Researcher: The target is an Ig-like domain-containing protein from teleost fish, possibly just one domain of it: MTPSICFLLCWLALPLQGLEIFNPEEVEYIRSNATATVGGSVTLGCGTVAPTIYIWGFTKPGTDNNVAVAHNYGLGPKVQAQFGSLGRIQLQENSSALVIEELQKDAAGMYTCQALFDTDEGARITFYFTRLEVEDN

The starting nanobody, numbered sequentially along its chain, is: EVQLVESGGGLVQTGDSLRLSCAASGSNFGPTIMAWFRQAPGKQRELVARVIGAVRTRYADFAKVRFTISRDTAKQTVYLQMSSLRPEDTAVYYCAVYAWLDEYWGQGTQVTVSS

Predicted starting complex, target first:
């Protein structure tokens, strides 16, 4: 006679299912390096699968301050104008990659993309970290 | 530190509408997810609706028809338009956001729906 097995299993399952914002244990971190030259161009990737939304940040060498540079929150690409000192920053309509043309020396640093995926089981997040070095001509 | 300010709650009658607002400030990044939760007395807190970015929304089943979530990215503000309110919608409504993987919660705003 096994009269309470379903009751015990139901108790263990119910308290863990309320929240859909995202599961921090599923956050992925991917690191890479890139090198480019002053006046040249670089493309920094934010994965090969199109995310639901993304946001790019930049951390200047020697600082801990990561600030937003560009994003697409679903209304199309947006680039923050005050970051023209890095070069000519561009986003393409159908890509999460960050393109920097006419690179400046000050573009060296850490670039971070948060790629967020809306799934049936909640939001999943992958961070792409790229350390960019910029060499003189 | 993100700060959240909720408003728009109150006492209303069955069939009324309310619009809740939650403004977020104080982050280097705008929130990537903004959401509304509610908690009725004696019940667990439950998701009402959330928006990813500016346009990708999801709703709890009880909210799909009568509630609309929306976001003004310029103001960093999320709204919950509640229509055809019922006594069972009585709860404290909480704003919650994710900004750079940090979770922030508002203090809540009471919504009371009388017969």
């Amino acid at each position: 006679m096994t009269p309470s097995i379903c009751f015990l299993l139901c108790w263990l399952a119910l308290p863990l299912q309320g929240l859909e914002i995202f599961n921090p244990e599923e956050v992925e971190y991917i690191r890479s390096n890139a090198t480019a030259t002053v006046g040249g161009s670089v493309t920094l990737g934010c994965g090969t699968v199109a995310p639901t939304i993304y946001i790019w940040g930049f951390t200047k060498p020697g600082t801990d301050n990561n600030v937003a540079v560009a994003h697409n929150y679903g209304l199309g690409p947006k680039v923050q104008a005050q970051f023209g000192s890095l070069g000519r920053i561009q986003l393409q309509e159908n890509s999460s990659a960050l393109v920097i043309e006419e690179l400046q020396k000050d573009a060296a640093g850490m670039y971070t993309c948060q790629a967020l995926f809306d799934t049936d089981e909640g939001a999943r997040i992958t961070f792409y970290f790229t350390r960019l070095e910029v060499e003189d001509n | 530190e993100v700060q959240l300010v909720e408003s728009g709650g109150g006492l209303v009658q069955t069939g009324d509408s309310l619009r809740l607002s939650c403004a977020a400030s104080g982050s280097n990044f705008g929130p990537t997810i903004m959401a509304w939760f509610r908690q009725a007395p004696g019940k667990q807190r439950e998701l009402v609706a959330r928006v990813i970015g500016a346009v990708r929304t999801r709703y709890a089943d009880f909210a799909k028809v009568r509630f609309t979530i929306s976001r003004d990215t310029a103001k960093q503000t999320v709204y919950l338009q509640m229509s055809s309110l019922r006594p069972e919608d009585t709860a404290v409504y909480y704003c919650a956001v994710y900004a750079w993987l940090d979770e922030y919660w508002g203090q809540g705003t009471q919504v009371t729906v009388s017969s």

Modeller: The structures and changes in binding discussed here are all predicted, and none is measured.

Researcher: What happens with G30S in CDR1 and Y98F in CDR3?

Modeller: Predicted binding is reduced, so the starting design remains the parent. Gly30 makes a backbone hydrogen bond to the target's Tyr73. Ser30 rests against target Ile55 instead, and the binder's Pro31 takes over the bond. Phe98 keeps target Phe22 and adds Leu16, Leu19 and Ile125, but binder Phe29 loses target Ile55 and Ala68. The disturbance in CDR1 may outweigh the new hydrophobic contacts.

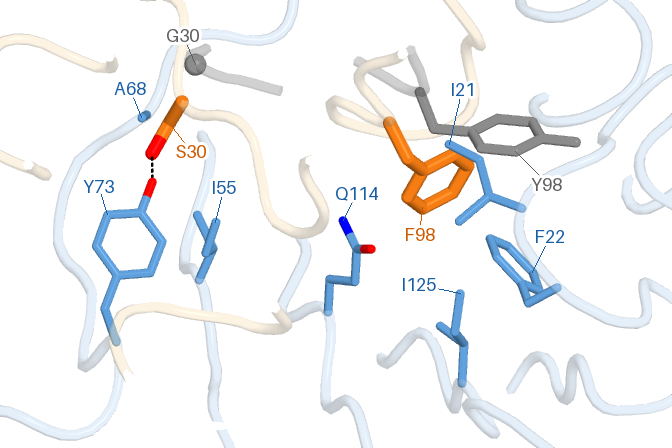
Y98F and G30S near target Phe22, Ile55 and Tyr73, with old side chains gray, new ones orange and target residues blue. Throughout, dashed lines are the polar contacts of just the one model drawn; the text counts only contacts that most of the models share.

Researcher: How about T32S in CDR1 with G53L in CDR2?

Modeller: That variant scores far below the parent and is dropped. Thr32 lies against the target's Ile53 and Tyr73 and hydrogen-bonds to its Gln114, while Gly53 only grazes the same isoleucine and tyrosine. Leucine may be too bulky there, but the variant has no reliable pose, so that is only a guess.

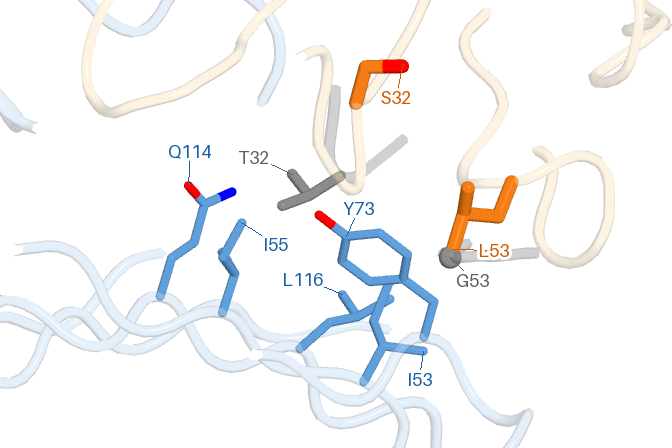
T32S and G53L beside target Ile53, Tyr73 and Gln114.

Researcher: And N28R in CDR1 with R50D in CDR2?

Modeller: The pair comes out behind in the prediction and is not kept. Asn28 hydrogen-bonds to target Asn65 and touches Val67, whereas arginine only skims that region. R50D removes a salt bridge to target Asp118 and gives the binder a like charge, which plausibly adds to the cost.

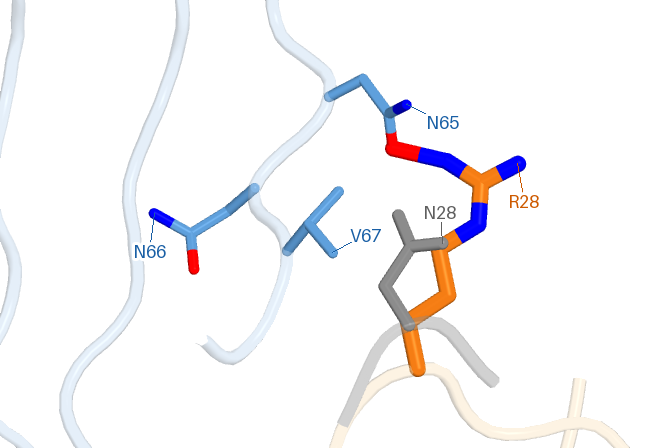
N28R beside target Asn65, Asn66 and Val67.

Researcher: What do N28D and T32W do together in CDR1?

Modeller: They are predicted to be very damaging, and the parent stays. Asp28 holds no lasting contact. Trp32 spreads over the target's Ile53, Ile55, Tyr73, Gln114 and Leu116, but without threonine's hydrogen bond, and binder Val55 leaves target Gly74 and Leu75. The large ring may gain its contacts by displacing CDR2.

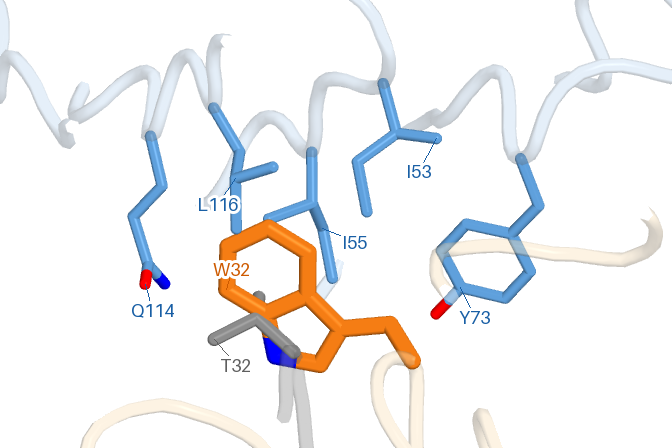
T32W among target Ile53, Ile55, Tyr73, Gln114 and Leu116.

Researcher: What about a mutation in each CDR: F29W, G53S and L101Y?

Modeller: Predicted binding falls sharply, so this set is discarded. Trp29 keeps target Ile55, Val67 and Ala68 but loses Gly57 and Asn66. Ser53 hydrogen-bonds to the backbone of target Tyr73, and Tyr101 adds a bond to target Thr112 while keeping leucine's contact with Phe127. However, the pose shifts, and the binder's Asn28, Gly30 and Thr32 lose their hydrogen bonds. The new bonds apparently fail to compensate.

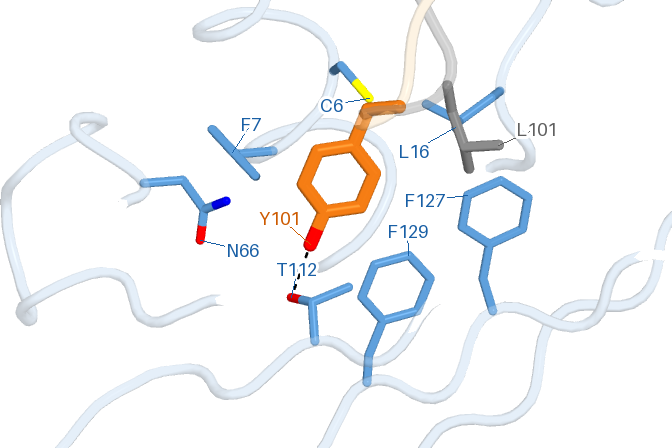
L101Y near target Asn66, Thr112 and Phe127.

Researcher: How does P31T in CDR1 fare with R58S in CDR2?

Modeller: It comes out far behind in the prediction and is left out. Proline and threonine both sit at the fringe of target Tyr73. Serine gives up Arg58's salt bridge to target Asp118 and its hydrogen bond to the Thr119 backbone. That loss may matter, as may removing a proline that restrains CDR1.

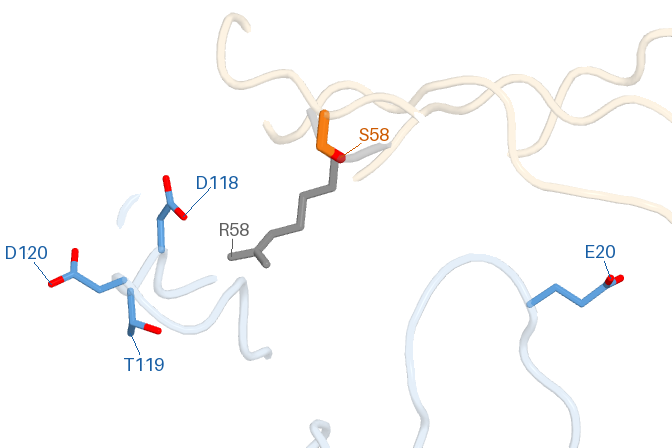
R58S near target Asp118, Thr119 and Asp120.

Researcher: And G53D with L101G?

Modeller: This scores far below the parent, which stands. Asp53 brings a charge near target Ile53 and Tyr73 without finding a partner, and neighbouring binder Ala54 loses its backbone hydrogen bond to that tyrosine. Gly101 has no side chain to replace leucine's packing on target Phe127. Either change could be costly.

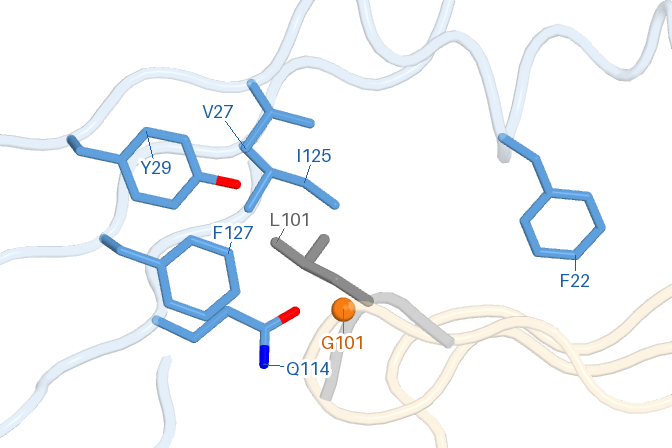
L101G near target Gln114 and Phe127.

Researcher: What about Y98R, L101Y and E103I, all in CDR3?

Modeller: Predicted binding is improved, and this variant becomes the parent. Arg98 trades target Phe22 for Pro24 and Ile125, where its long aliphatic stem can pack. Tyr101 reaches target Phe129 as well as Phe127. Glu103 has no stable partner, whereas isoleucine meets target Phe22 and Asn23. Better coverage of these nonpolar surfaces is a plausible reason, though the credit is shared, and L101Y also appears in an earlier losing combination.

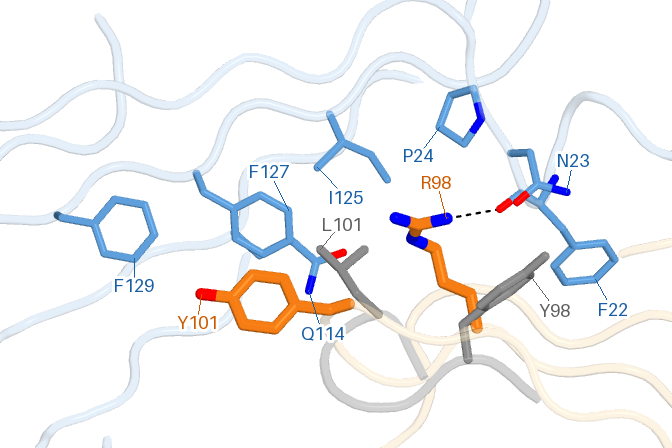
Y98R and L101Y near target Phe22, Pro24, Ile125, Phe127 and Phe129.

Researcher: What comes of F29T, G53T and R56I?

Modeller: They are predicted to be damaging and are not carried forward. Thr29 abandons phenylalanine's hydrophobic patch around target Ile55, Val67 and Ala68. Thr53 touches target Tyr73, but Ile56 in CDR2 cannot keep arginine's salt bridge to target Asp118. The binder's Gly30 and Thr32 also lose their hydrogen bonds, suggesting that CDR1 is less well seated.

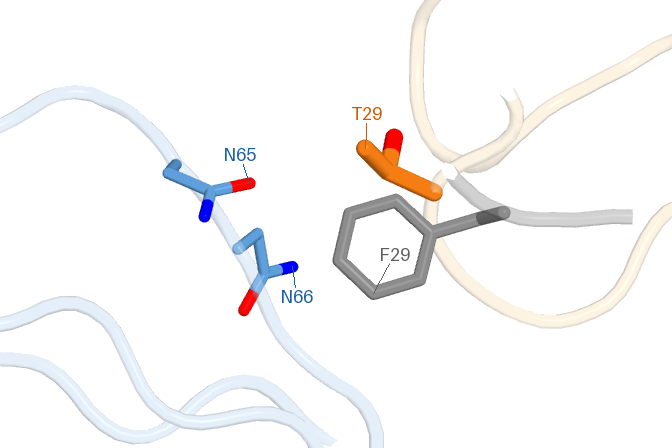
F29T near target Asn65 and Asn66, with the old binder laid onto the new pose.

Researcher: And G30L with T32S?

Modeller: This pair comes out ahead in the prediction and joins the parent. Leu30 reaches the target's Ile55, Ala68, His71 and Gln80, which glycine cannot do. Ser32 lets go of target Ile53 but preserves the hydrogen bond to Gln114. The binder's Pro31 backbone and framework Arg71 now hydrogen-bond to target Tyr73. Leucine seems to take over hydrophobic packing as binder Phe29 withdraws from target Ile55. The result also casts suspicion on G53L in the earlier pairing with T32S, although the parent differs.

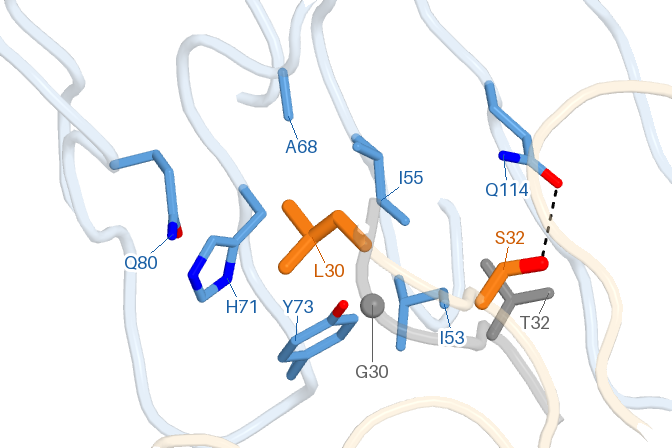
T32S and G30L among target Ile55, Ala68, His71, Tyr73 and Gln114.

Researcher: What if L30G and S32T reverse those, alongside W100Y in CDR3?

Modeller: Predicted binding is reduced, so the parent is retained. Gly30 forfeits leucine's packing, though Thr32 touches target Ile53, Ile55 and Gln114. Trp100 covers the target's Ile55, Trp56, Gly57, Asn66, Thr112 and Gln114, while the smaller tyrosine only bonds to Asn66 and leans on Phe127. That looks costly, but the reversions alone could explain the decline.

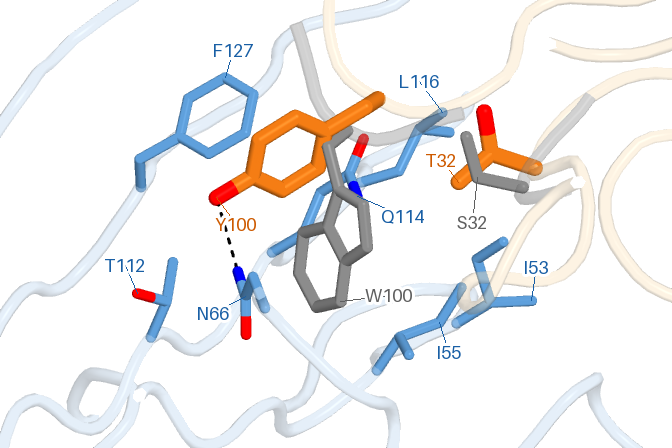
W100Y and S32T near target Ile55, Asn66, Thr112, Gln114 and Phe127.

Researcher: How do I33M in CDR1 and I52A in CDR2 compare?

Modeller: They are predicted to be tolerated, with no gain to justify keeping them. Met33 contacts target Phe22 and Leu116 just as isoleucine does. Ala52 loses most of the packing against target Ile53, Leu116 and Asp118, while binder Arg56 gains a hydrogen bond to that aspartate's backbone. Either the lost packing matters little or it is offset.

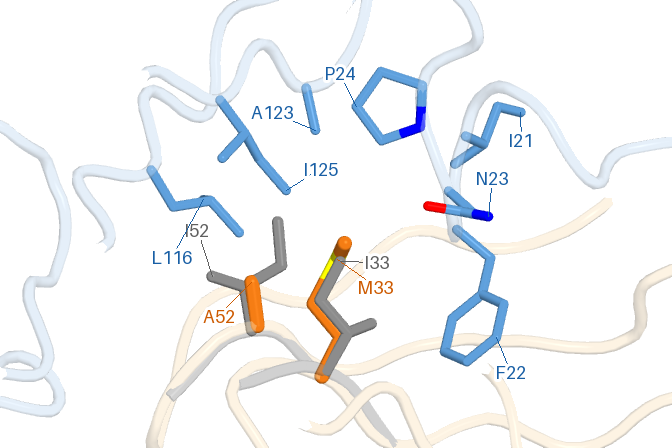
I33M and I52A near target Ile21, Phe22 and Leu116.

Researcher: What about R50Y with Y101V?

Modeller: The variant scores below the parent and is set aside. Tyr50 still touches target Ile21 but cannot form the salt bridge to Asp118. Val101 keeps target Phe127 and falls short of Phe129. Both losses plausibly count.

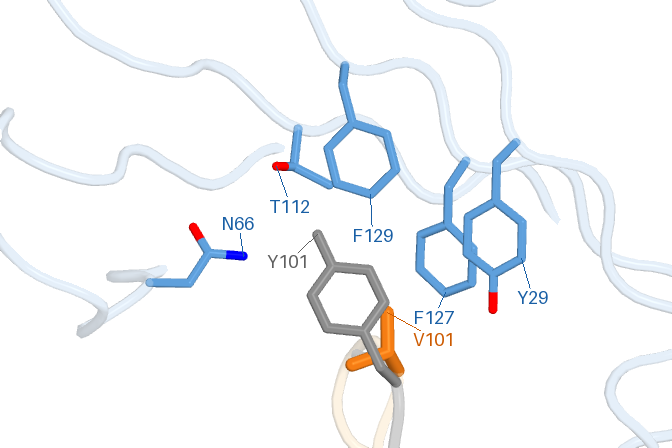
Y101V beside target Phe127 and Phe129.

Researcher: And V55T and R58K in CDR2, with R98L?

Modeller: Predicted binding is essentially unchanged, and so is the parent. Thr55 loses valine's contact with target Leu75. Lys58 leaves target Asp118 and Thr119 for Asn23, and Leu98 swaps target Ile125 for Phe22. Arg58's salt bridge therefore seems dispensable in this setting, so its loss may not fully explain the earlier result with P31T and R58S.

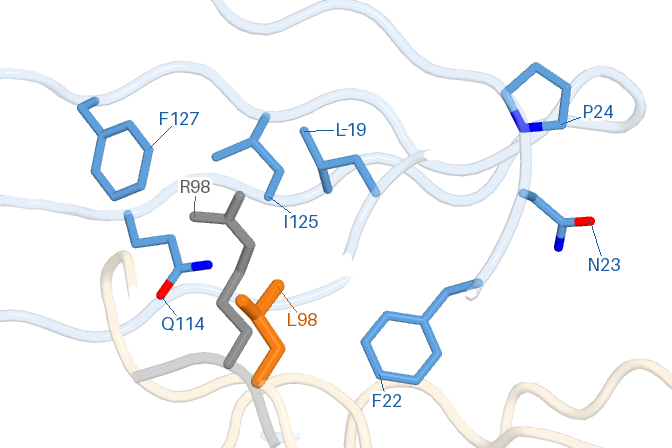
R98L near target Phe22, Pro24 and Ile125.

Researcher: What is the effect of R56F and Y101H?

Modeller: They score about level with the parent and are not adopted. Phe56 exchanges the salt bridge to target Asp118 for packing along Thr52, Ile53 and Gly74. His101 keeps a ring against target Phe127 but misses Phe129. The new packing may balance those losses.

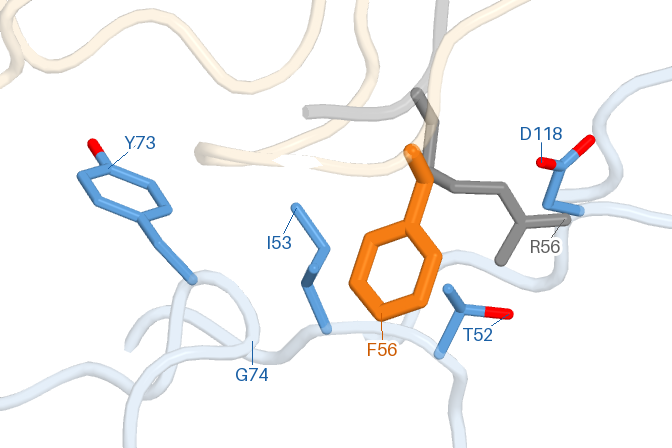
R56F among target Thr52, Ile53, Gly74 and Asp118.

Researcher: How about P31M, with A96S and R98G in CDR3?

Modeller: Predicted binding is greatly reduced, and the parent holds. Met31 preserves the backbone hydrogen bond to target Tyr73. Ser96 loses alanine's contact with target Phe22, and Gly98 loses arginine's with Ile125. Stripping away this packing may be responsible, as may the added flexibility from removing a proline and introducing a glycine.

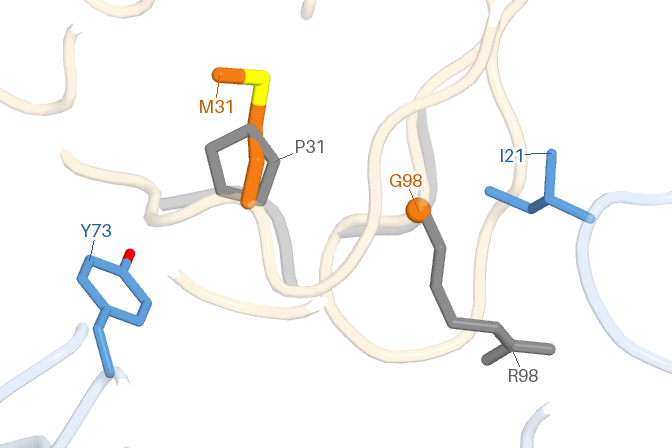
R98G and P31M with target Ile21 and Tyr73, the old binder laid onto the new pose.

Researcher: And V55F with R56S?

Modeller: These are predicted to be advantageous, giving a new parent. Phe55 offers target Leu75 a broader nonpolar face than valine does. Ser56 drops the contact with target Thr52 and replaces the salt bridge to Asp118 with a hydrogen bond. Binder Arg50 and Arg58 still pair with that aspartate, so a small neutral donor may be enough here. The individual contributions cannot be separated.

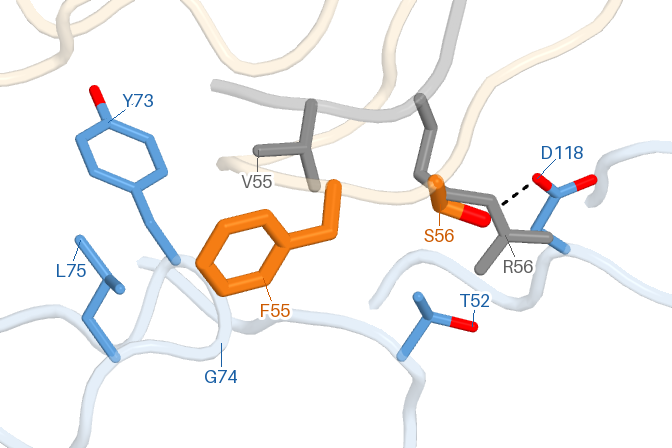
R56S and V55F near target Thr52, Leu75 and Asp118.

Researcher: Which design is best overall?

Modeller: The one carrying G30L, T32S, V55F, R56S, Y98R, L101Y and E103I. It scores far above the start, and its predicted interface is confident: EVQLVESGGGLVQTGDSLRLSCAASGSNFLPSIMAWFRQAPGKQRELVARVIGAFSTRYADFAKVRFTISRDTAKQTVYLQMSSLRPEDTAVYYCAVRAWYDIYWGQGTQVTVSS

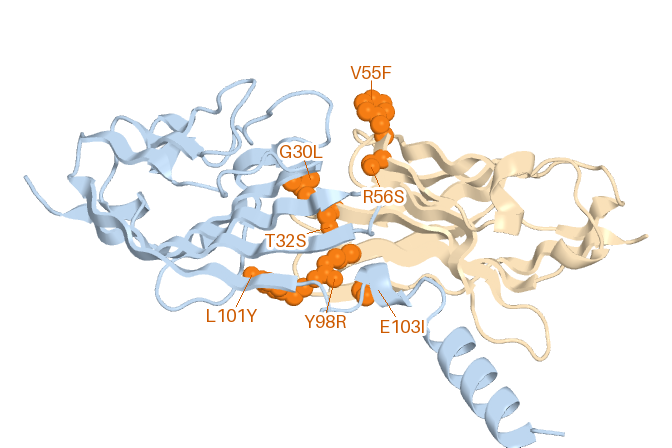
The final complex, with the target pale blue, the binder pale orange and side chains that differ from the start as orange spheres.

Researcher: So what does this target want from a binder?

Modeller: The predictions favor broad nonpolar coverage held by well-placed polar contacts, though every inference comes from combined mutations. In CDR1, they favor leucine at 30 against target Ile55, Ala68 and His71, with a small hydrogen-bonding residue at 32 for target Gln114. The backbones of binder Pro31 and Ala54, along with framework Arg71, hold target Tyr73.

In CDR2, they favor Arg50 facing target Asp118, and a large hydrophobe at 55 for target Leu75 together with serine at 56. Binder positions 52, 56 and 58 each accept some variation. In CDR3, they favor Trp100 across the target's strands, a ring at 101 for target Phe127 and Phe129, and nonpolar packing from 96, 98 and 103 around target Phe22 and Ile125.

The changes to avoid, on these predictions, are replacing the binder's Gly53, Arg50 or Pro31, putting tryptophan at 32, and cutting 98 or 101 down to glycine. Variants altering binder Asn28 or Phe29 also fall behind. Extra contacts at one position are a poor guide when its neighbours lose theirs.